# A minibinder against catechol 2,3-dioxygenase

The target is catechol 2,3-dioxygenase.

Target sequence: MDLHLEVVVLPVSDVDRAKEFYKGLGWREDADIVGGDQFRIVQLTPPGSGCSISFGTGVTTMTPGSLQGLLLVTRDIEAARAELLERGAPVSEVFHGSAGRFHPDDPGVRQPGRDPEGRSYQSHAVFSDPDGNGWVLQEITERLPGR

Starting binder sequence: MREKLERAFALLEPLATPKQMRDLRKSILKNADLLANENGLPEEYVFNVILQAIGFPLQPNADRISAEDRTRVLSEIAAVFSE

Predicted structure:
Amino acid sequence: MDLHLEVVVLPVSDVDRAKEFYKGLGWREDADIVGGDQFRIVQLTPPGSGCSISFGTGVTTMTPGSLQGLLLVTRDIEAARAELLERGAPVSEVFHGSAGRFHPDDPGVRQPGRDPEGRSYQSHAVFSDPDGNGWVLQEITERLPGR
Amino acid sequence: MREKLERAFALLEPLATPKQMRDLRKSILKNADLLANENGLPEEYVFNVILQAIGFPLQPNADRISAEDRTRVLSEIAAVFSE
């Protein structure tokens, strides 16, 4: 049986602000449906992704900004970083050292720049949305067997 | 597509306040136009997105929406969309 992660719910404090941020990155609006004053759901899909994000009013009990470790993959991290910066995401410098992607408060584990040997999986950058939900950008140029 | 959406609205109306129904109609029609006309997505995709989204506002509560009514209405809308 094949299972595909389809949607991740993000906790946000201001639905319009979050929508503006992610749409500004070029993410496709799939839904913005309102059901009275207590319900709203927005769904947006990153370009090329089969997985979407959703957020809104009355859709989660998580604390706004509390979701960490969301991961996006690209074949060219410098180009992706440059485009995301141009579109308003506060993307970090590119770094390598795999532990650095999960320790945002420990810069000593991050080595500046792309992996010097050009290895797949080894180059990263991070950014947060306006509420603090955290994203990791990872460069994958060649997939390991099994994926 | 519009005829099936109007039938879905009729099925939702008994379970919604006038404000909720007004908001649902307006936002669903705008969403369907975006997906179908601006983005060129097929009708079946648009209906799937709508079915996913309306499940959230149709939560059971003691005053208006039983779990049985919620399940029945969502099933009826899915059947309309599948015709």

All structures and outcomes here are computed predictions, not measurements, and real binding may differ.

## Helix 2 along the target strand

The first mutant, D23I, ranks far lower than the starting design, which serves as the reference. In binder helix 2, D23 rests against target V34 and hydrogen-bonds to the backbone of target G36. An isoleucine side chain cannot make that bond, a plausible cause, although the mutant has no reliable pose to inspect.

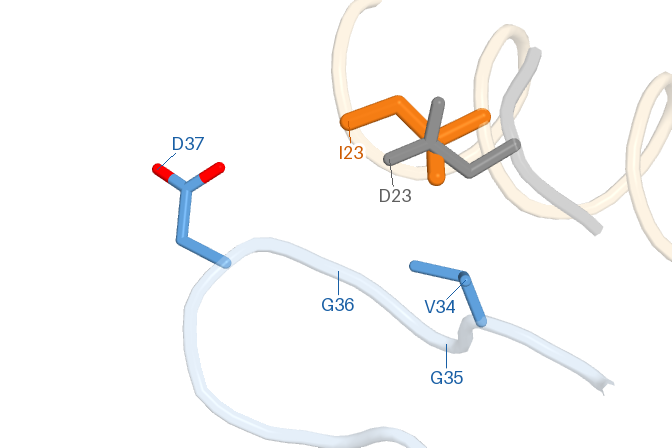
D23I beside target V34, G35, G36 and D37, with the old side chain in gray, the new one in orange and target residues in blue. Here and below, any dashes link polar atoms that lie close in one sampled model; the discussion ignores those that don't recur across predictions.

S27D is expected to be a weaker binder than the reference. One turn along the helix, binder S27 touches target I33 and hydrogen-bonds to the backbone of target V34. Aspartate replaces the hydroxyl with a larger, charged group that normally donates no hydrogen bond. This may be the difficulty, but the mutant's placement is uncertain.

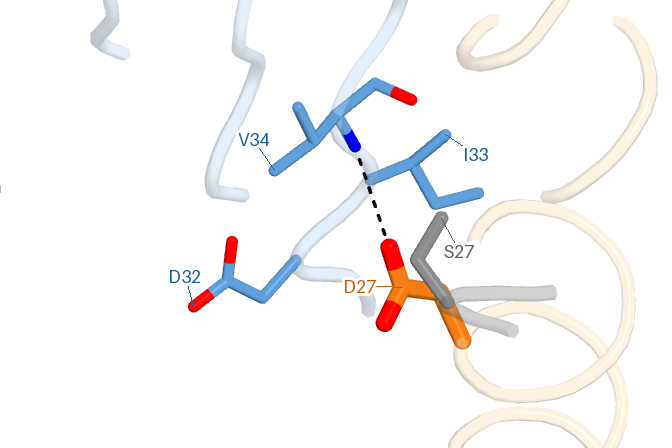
S27D with target D32, I33 and V34.

S27A is predicted to be severely damaging, and it yields no dependable complex. Alanine should fit wherever serine does, so the result points to the missing hydroxyl and its bond to target V34.

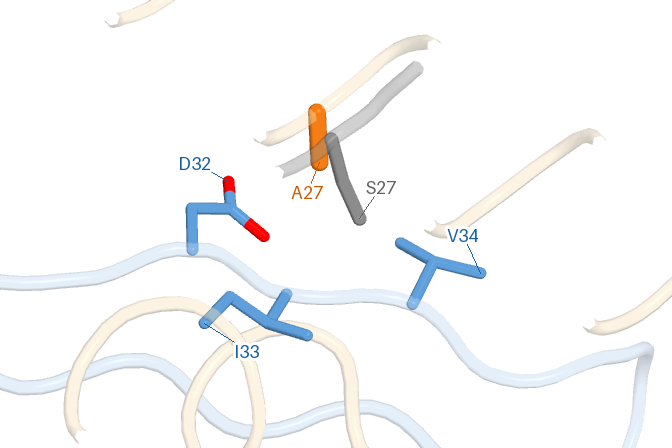
S27A laid onto the reference pose, with target D32, I33 and V34.

S27R also ranks far lower. Its contacts cannot be trusted, but a long, charged arginine seems unlikely to reproduce serine's close approach to the target backbone.

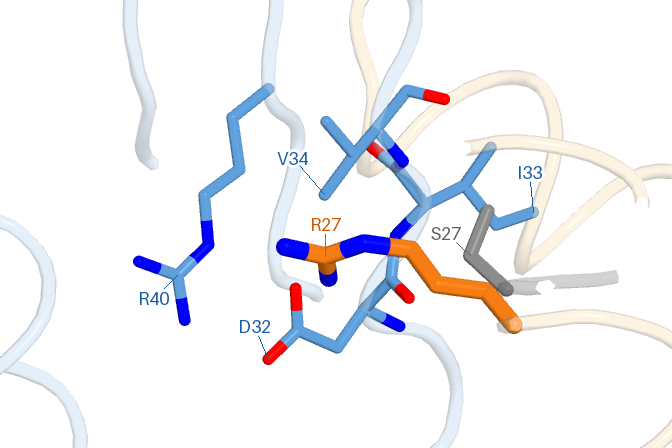
S27R superimposed on the reference pose, near target D32, I33, V34 and R40.

With S27W, a much weaker binder is expected, and again no convincing pose emerges. The rigid indole probably crowds the target strand while giving up serine's hydrogen bond. The starting design remains the reference.

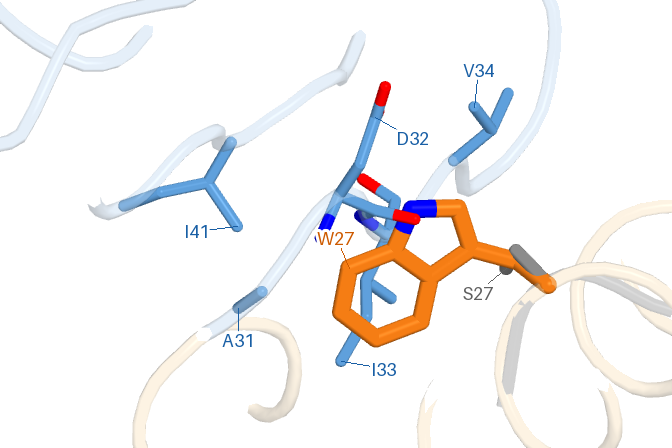
S27W laid onto the reference pose, among target A31, D32, I33, V34 and I41.

## Helices 2 and 3 against the sheet

A53S is predicted to be tolerated, with no clear gain, and is not kept. In binder helix 3, alanine and serine both lie against target I33. The site apparently has room for a hydroxyl but offers it no new partner.

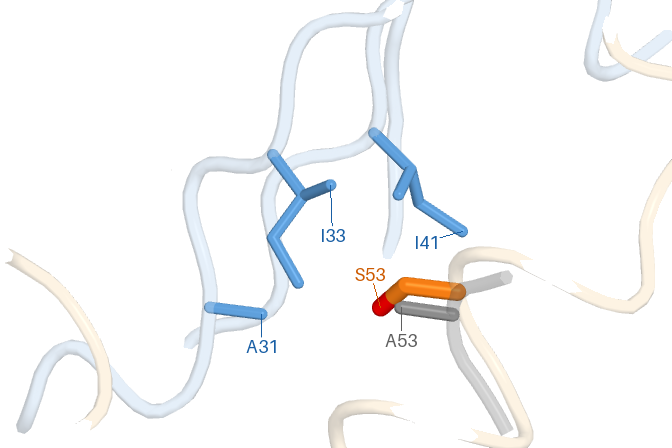
A53S with target A31, I33 and I41.

N31S ranks higher and becomes the reference. In helix 2, binder N31 hydrogen-bonds to the backbone of target D30 and D32 and touches A31. Serine keeps the A31 contact and only the D32 bond, while binder N39 now meets target R28 and binder V49 meets target D30. The shorter side chain may let the helices settle closer, which could outweigh the lost bond.

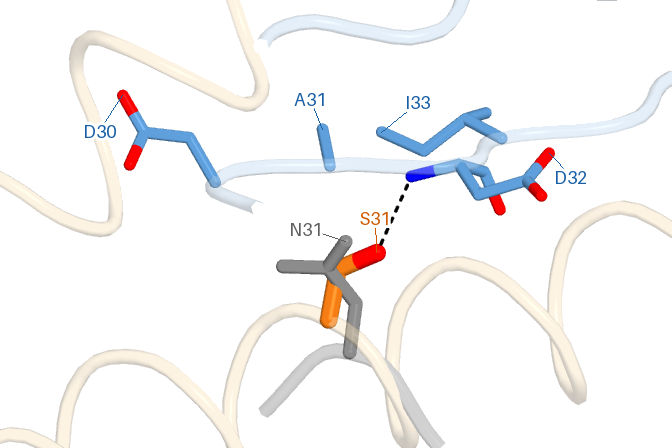
N31S beside target D30, A31, D32 and I33.

Q52R is predicted to be advantageous and is carried forward with N31S. In helix 3, binder Q52 only grazes target E6, V7 and Q43. Arginine forms a salt bridge with E6, lies against V7 and hydrogen-bonds to Q43. Its longer reach and positive charge appear to suit this acidic, polar patch.

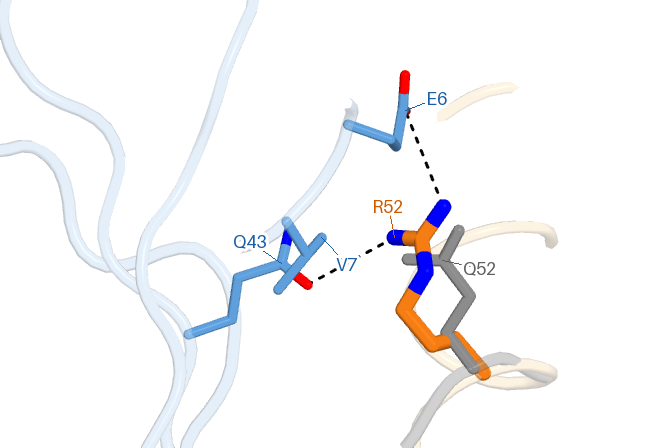
Q52R with target E6, V7 and Q43.

Against this new reference, S27V ranks far lower and cannot be placed with confidence. Valine is fairly small, but it is branched and has no hydroxyl for the backbone of target V34. Together, the substitutions at binder position 27 suggest a need for both small size and hydrogen bonding.

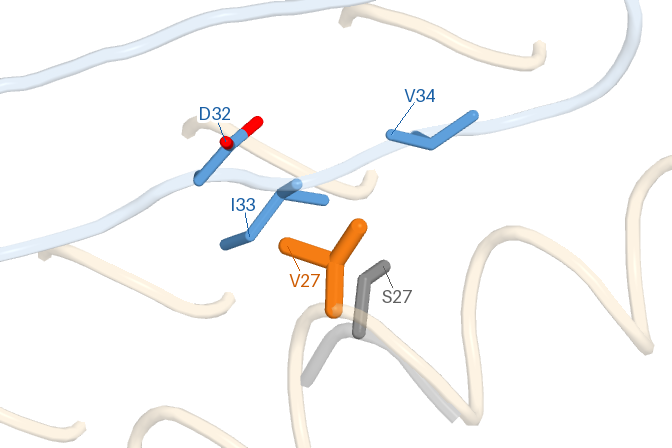
S27V superimposed on the reference pose, with target D32, I33 and V34.

A53Q is expected to be a much weaker binder. Glutamine keeps alanine's contact with target I33, reaches target I41 and hydrogen-bonds to target Q43. Elsewhere, binder P57 gains contact with target F39, and binder D23 loses target G35. These contacts do not explain so large a drop, though a long polar side chain may be costly in a space that accepts alanine and serine.

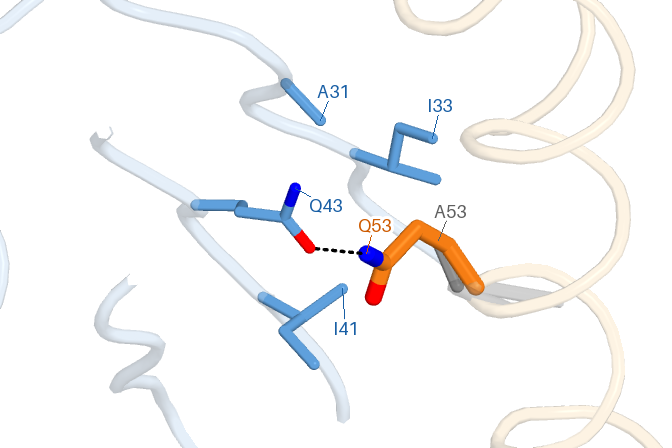
A53Q among target A31, I33, I41 and Q43.

## Around target G35 and F39

D23N is predicted to be damaging, so the binder keeps D23. Asparagine still touches target V34 but loses the contact with G35 and the bond to the G36 backbone. Since both isoleucine and the similarly shaped asparagine fall short, the carboxylate probably matters as a strong hydrogen-bond acceptor.

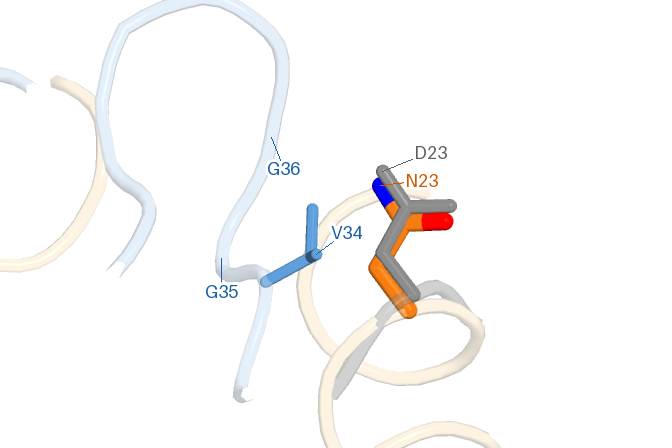
D23N beside target V34, G35 and G36.

P57F is expected to be a stronger binder and becomes the reference. In helix 3, binder P57 scarcely reaches target F39, whereas phenylalanine settles against both F39 and target G35. Glycine leaves the strand's backbone exposed, and a flat ring may be well suited to covering it beside an aromatic neighbor. Removing proline could also ease the helix.

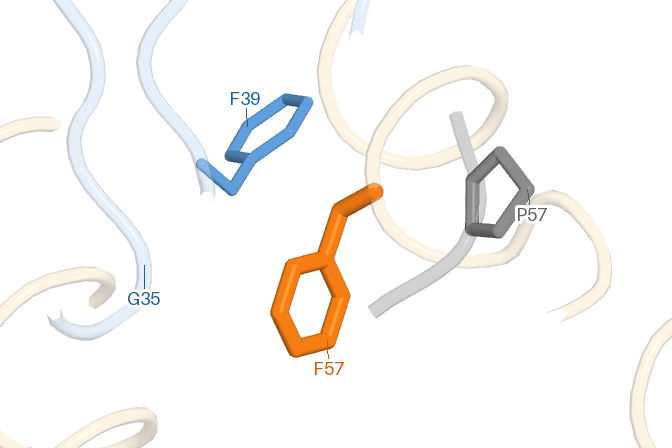
P57F with target G35 and F39.

P60A ranks higher still and joins the reference. Further along helix 3, binder P60 has no consistent contact with the target, but alanine touches target F39. The benefit may come from this small nonpolar contact, from releasing proline's constraint on the backbone, or from both.

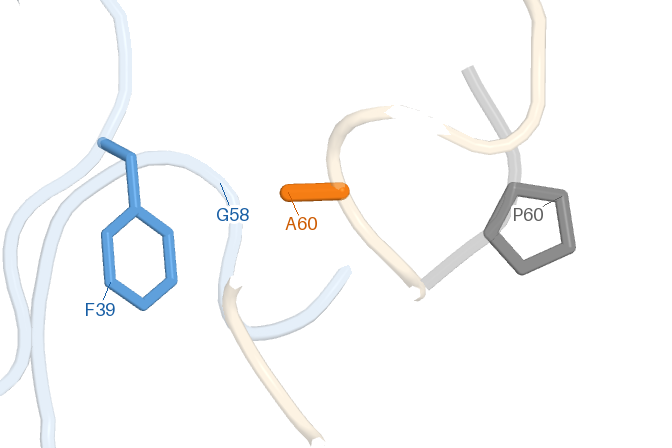
P60A near target F39 and G58, with the previous binder laid onto the new pose.

## Positions facing target E6, G35 and D30

N48D ranks about level with the reference and is not retained. In helix 3, binder N48 only brushes target E6, and aspartate puts a like charge near it. Meanwhile, binder R52 regains its salt bridge to E6, which the current reference lacks, and binder F56 meets target V9. These gains may offset the repulsion.

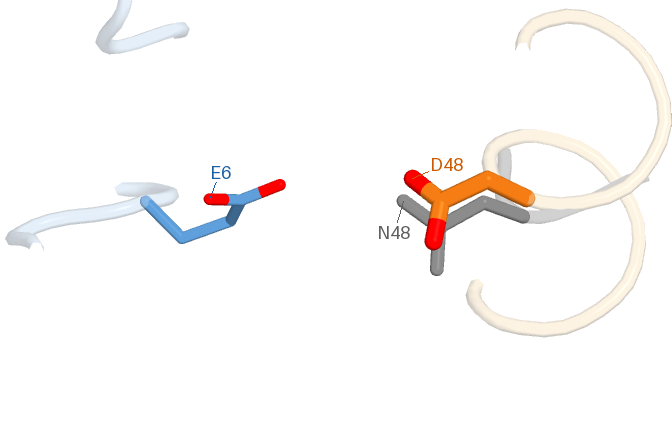
N48D beside target E6.

For Q20L, the expectation is a weaker binder, and the reference stands. Both side chains reach target G35 from helix 2. Binder D23 loses its own contact with G35, although binder R52 pairs with target E6. Leucine may disturb its neighbor or be too hydrophobic for this spot, but the contacts do not settle the cause.

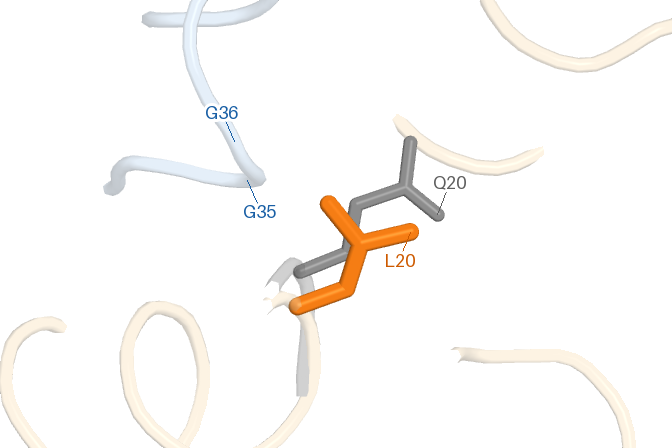
Q20L with target G35 and G36.

F57Y is predicted to be tolerated without clear benefit, so the binder keeps F57. Tyrosine covers target G35 and F39 as phenylalanine does, suggesting that the ring matters and the hydroxyl adds little. Binder R52 bridges to target E6 and binder F56 touches target V9, yet the ranking hardly moves.

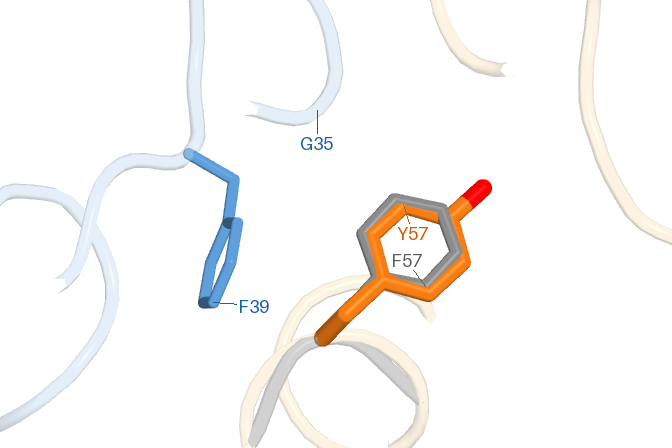
F57Y with target G35 and F39.

V49T leaves the ranking essentially unchanged and is not adopted. In binder helix 3, valine and threonine both rest on target D30. They share a branched shape, which seems to count for more here than polarity.

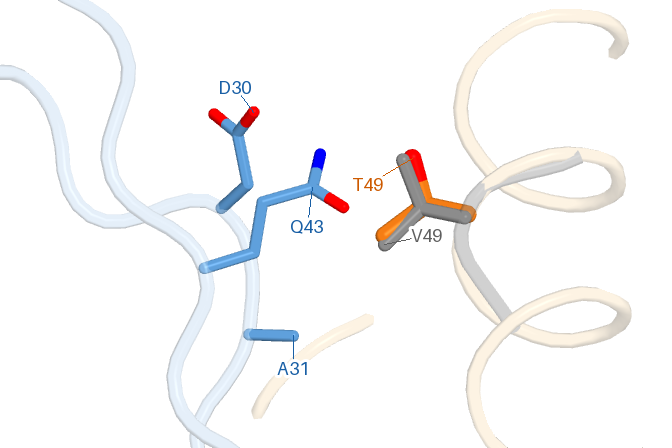
V49T near target D30, A31 and Q43.

Q20E is predicted to be neutral and is not carried forward. Glutamate preserves the contact with target G35, and binder L24 gains packing against target V34. Set beside the leucine result, this suggests that binder position 20 prefers a polar side chain, whether neutral or acidic.

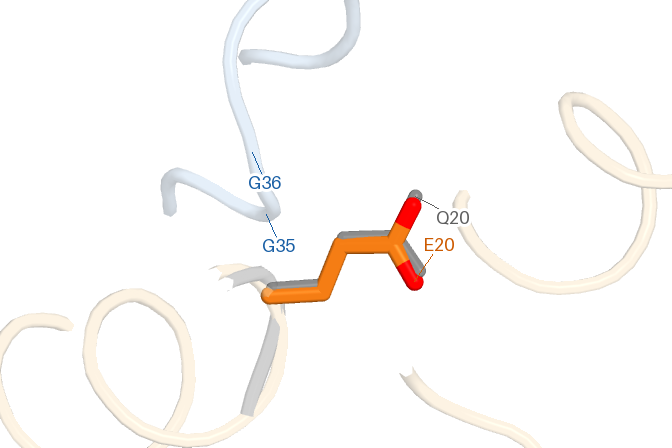
Q20E beside target G35 and G36.

## The interface as a whole

The best design is N31S+Q52R+P57F+P60A. It ranks far higher than the start, and its interface is predicted with confidence.

Final binder sequence: MREKLERAFALLEPLATPKQMRDLRKSILKSADLLANENGLPEEYVFNVILRAIGFFLQANADRISAEDRTRVLSEIAAVFSE

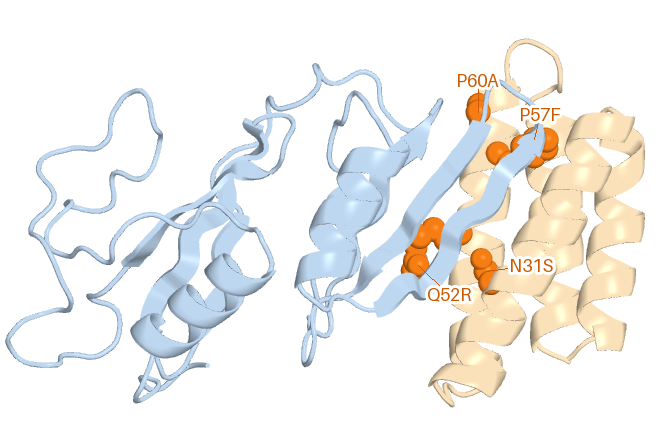
The final complex, with the target in pale blue, the binder in pale orange and side chains that differ from the start as orange spheres.

The predictions favor a binder whose helix 2 follows the target strand from D32 to G36, bonding to its backbone through short polar side chains. That means aspartate at binder position 23, serine at 27 and, in preference to asparagine, serine at 31. Glutamine or glutamate suits position 20.

On binder helix 3, they favor arginine at 52 for target V7 and Q43, with a salt bridge to E6 that appears in only some models. Position 53 needs a small residue against target I33, while target F39 is best met by phenylalanine or tyrosine at 57 and alanine at 60. Binder positions 48 and 49 accept the similarly shaped replacements tried.

The choices predicted to cost binding are replacing binder D23 or S27, placing a side chain as long as glutamine at 53, putting leucine at 20, and leaving proline at 57 or 60.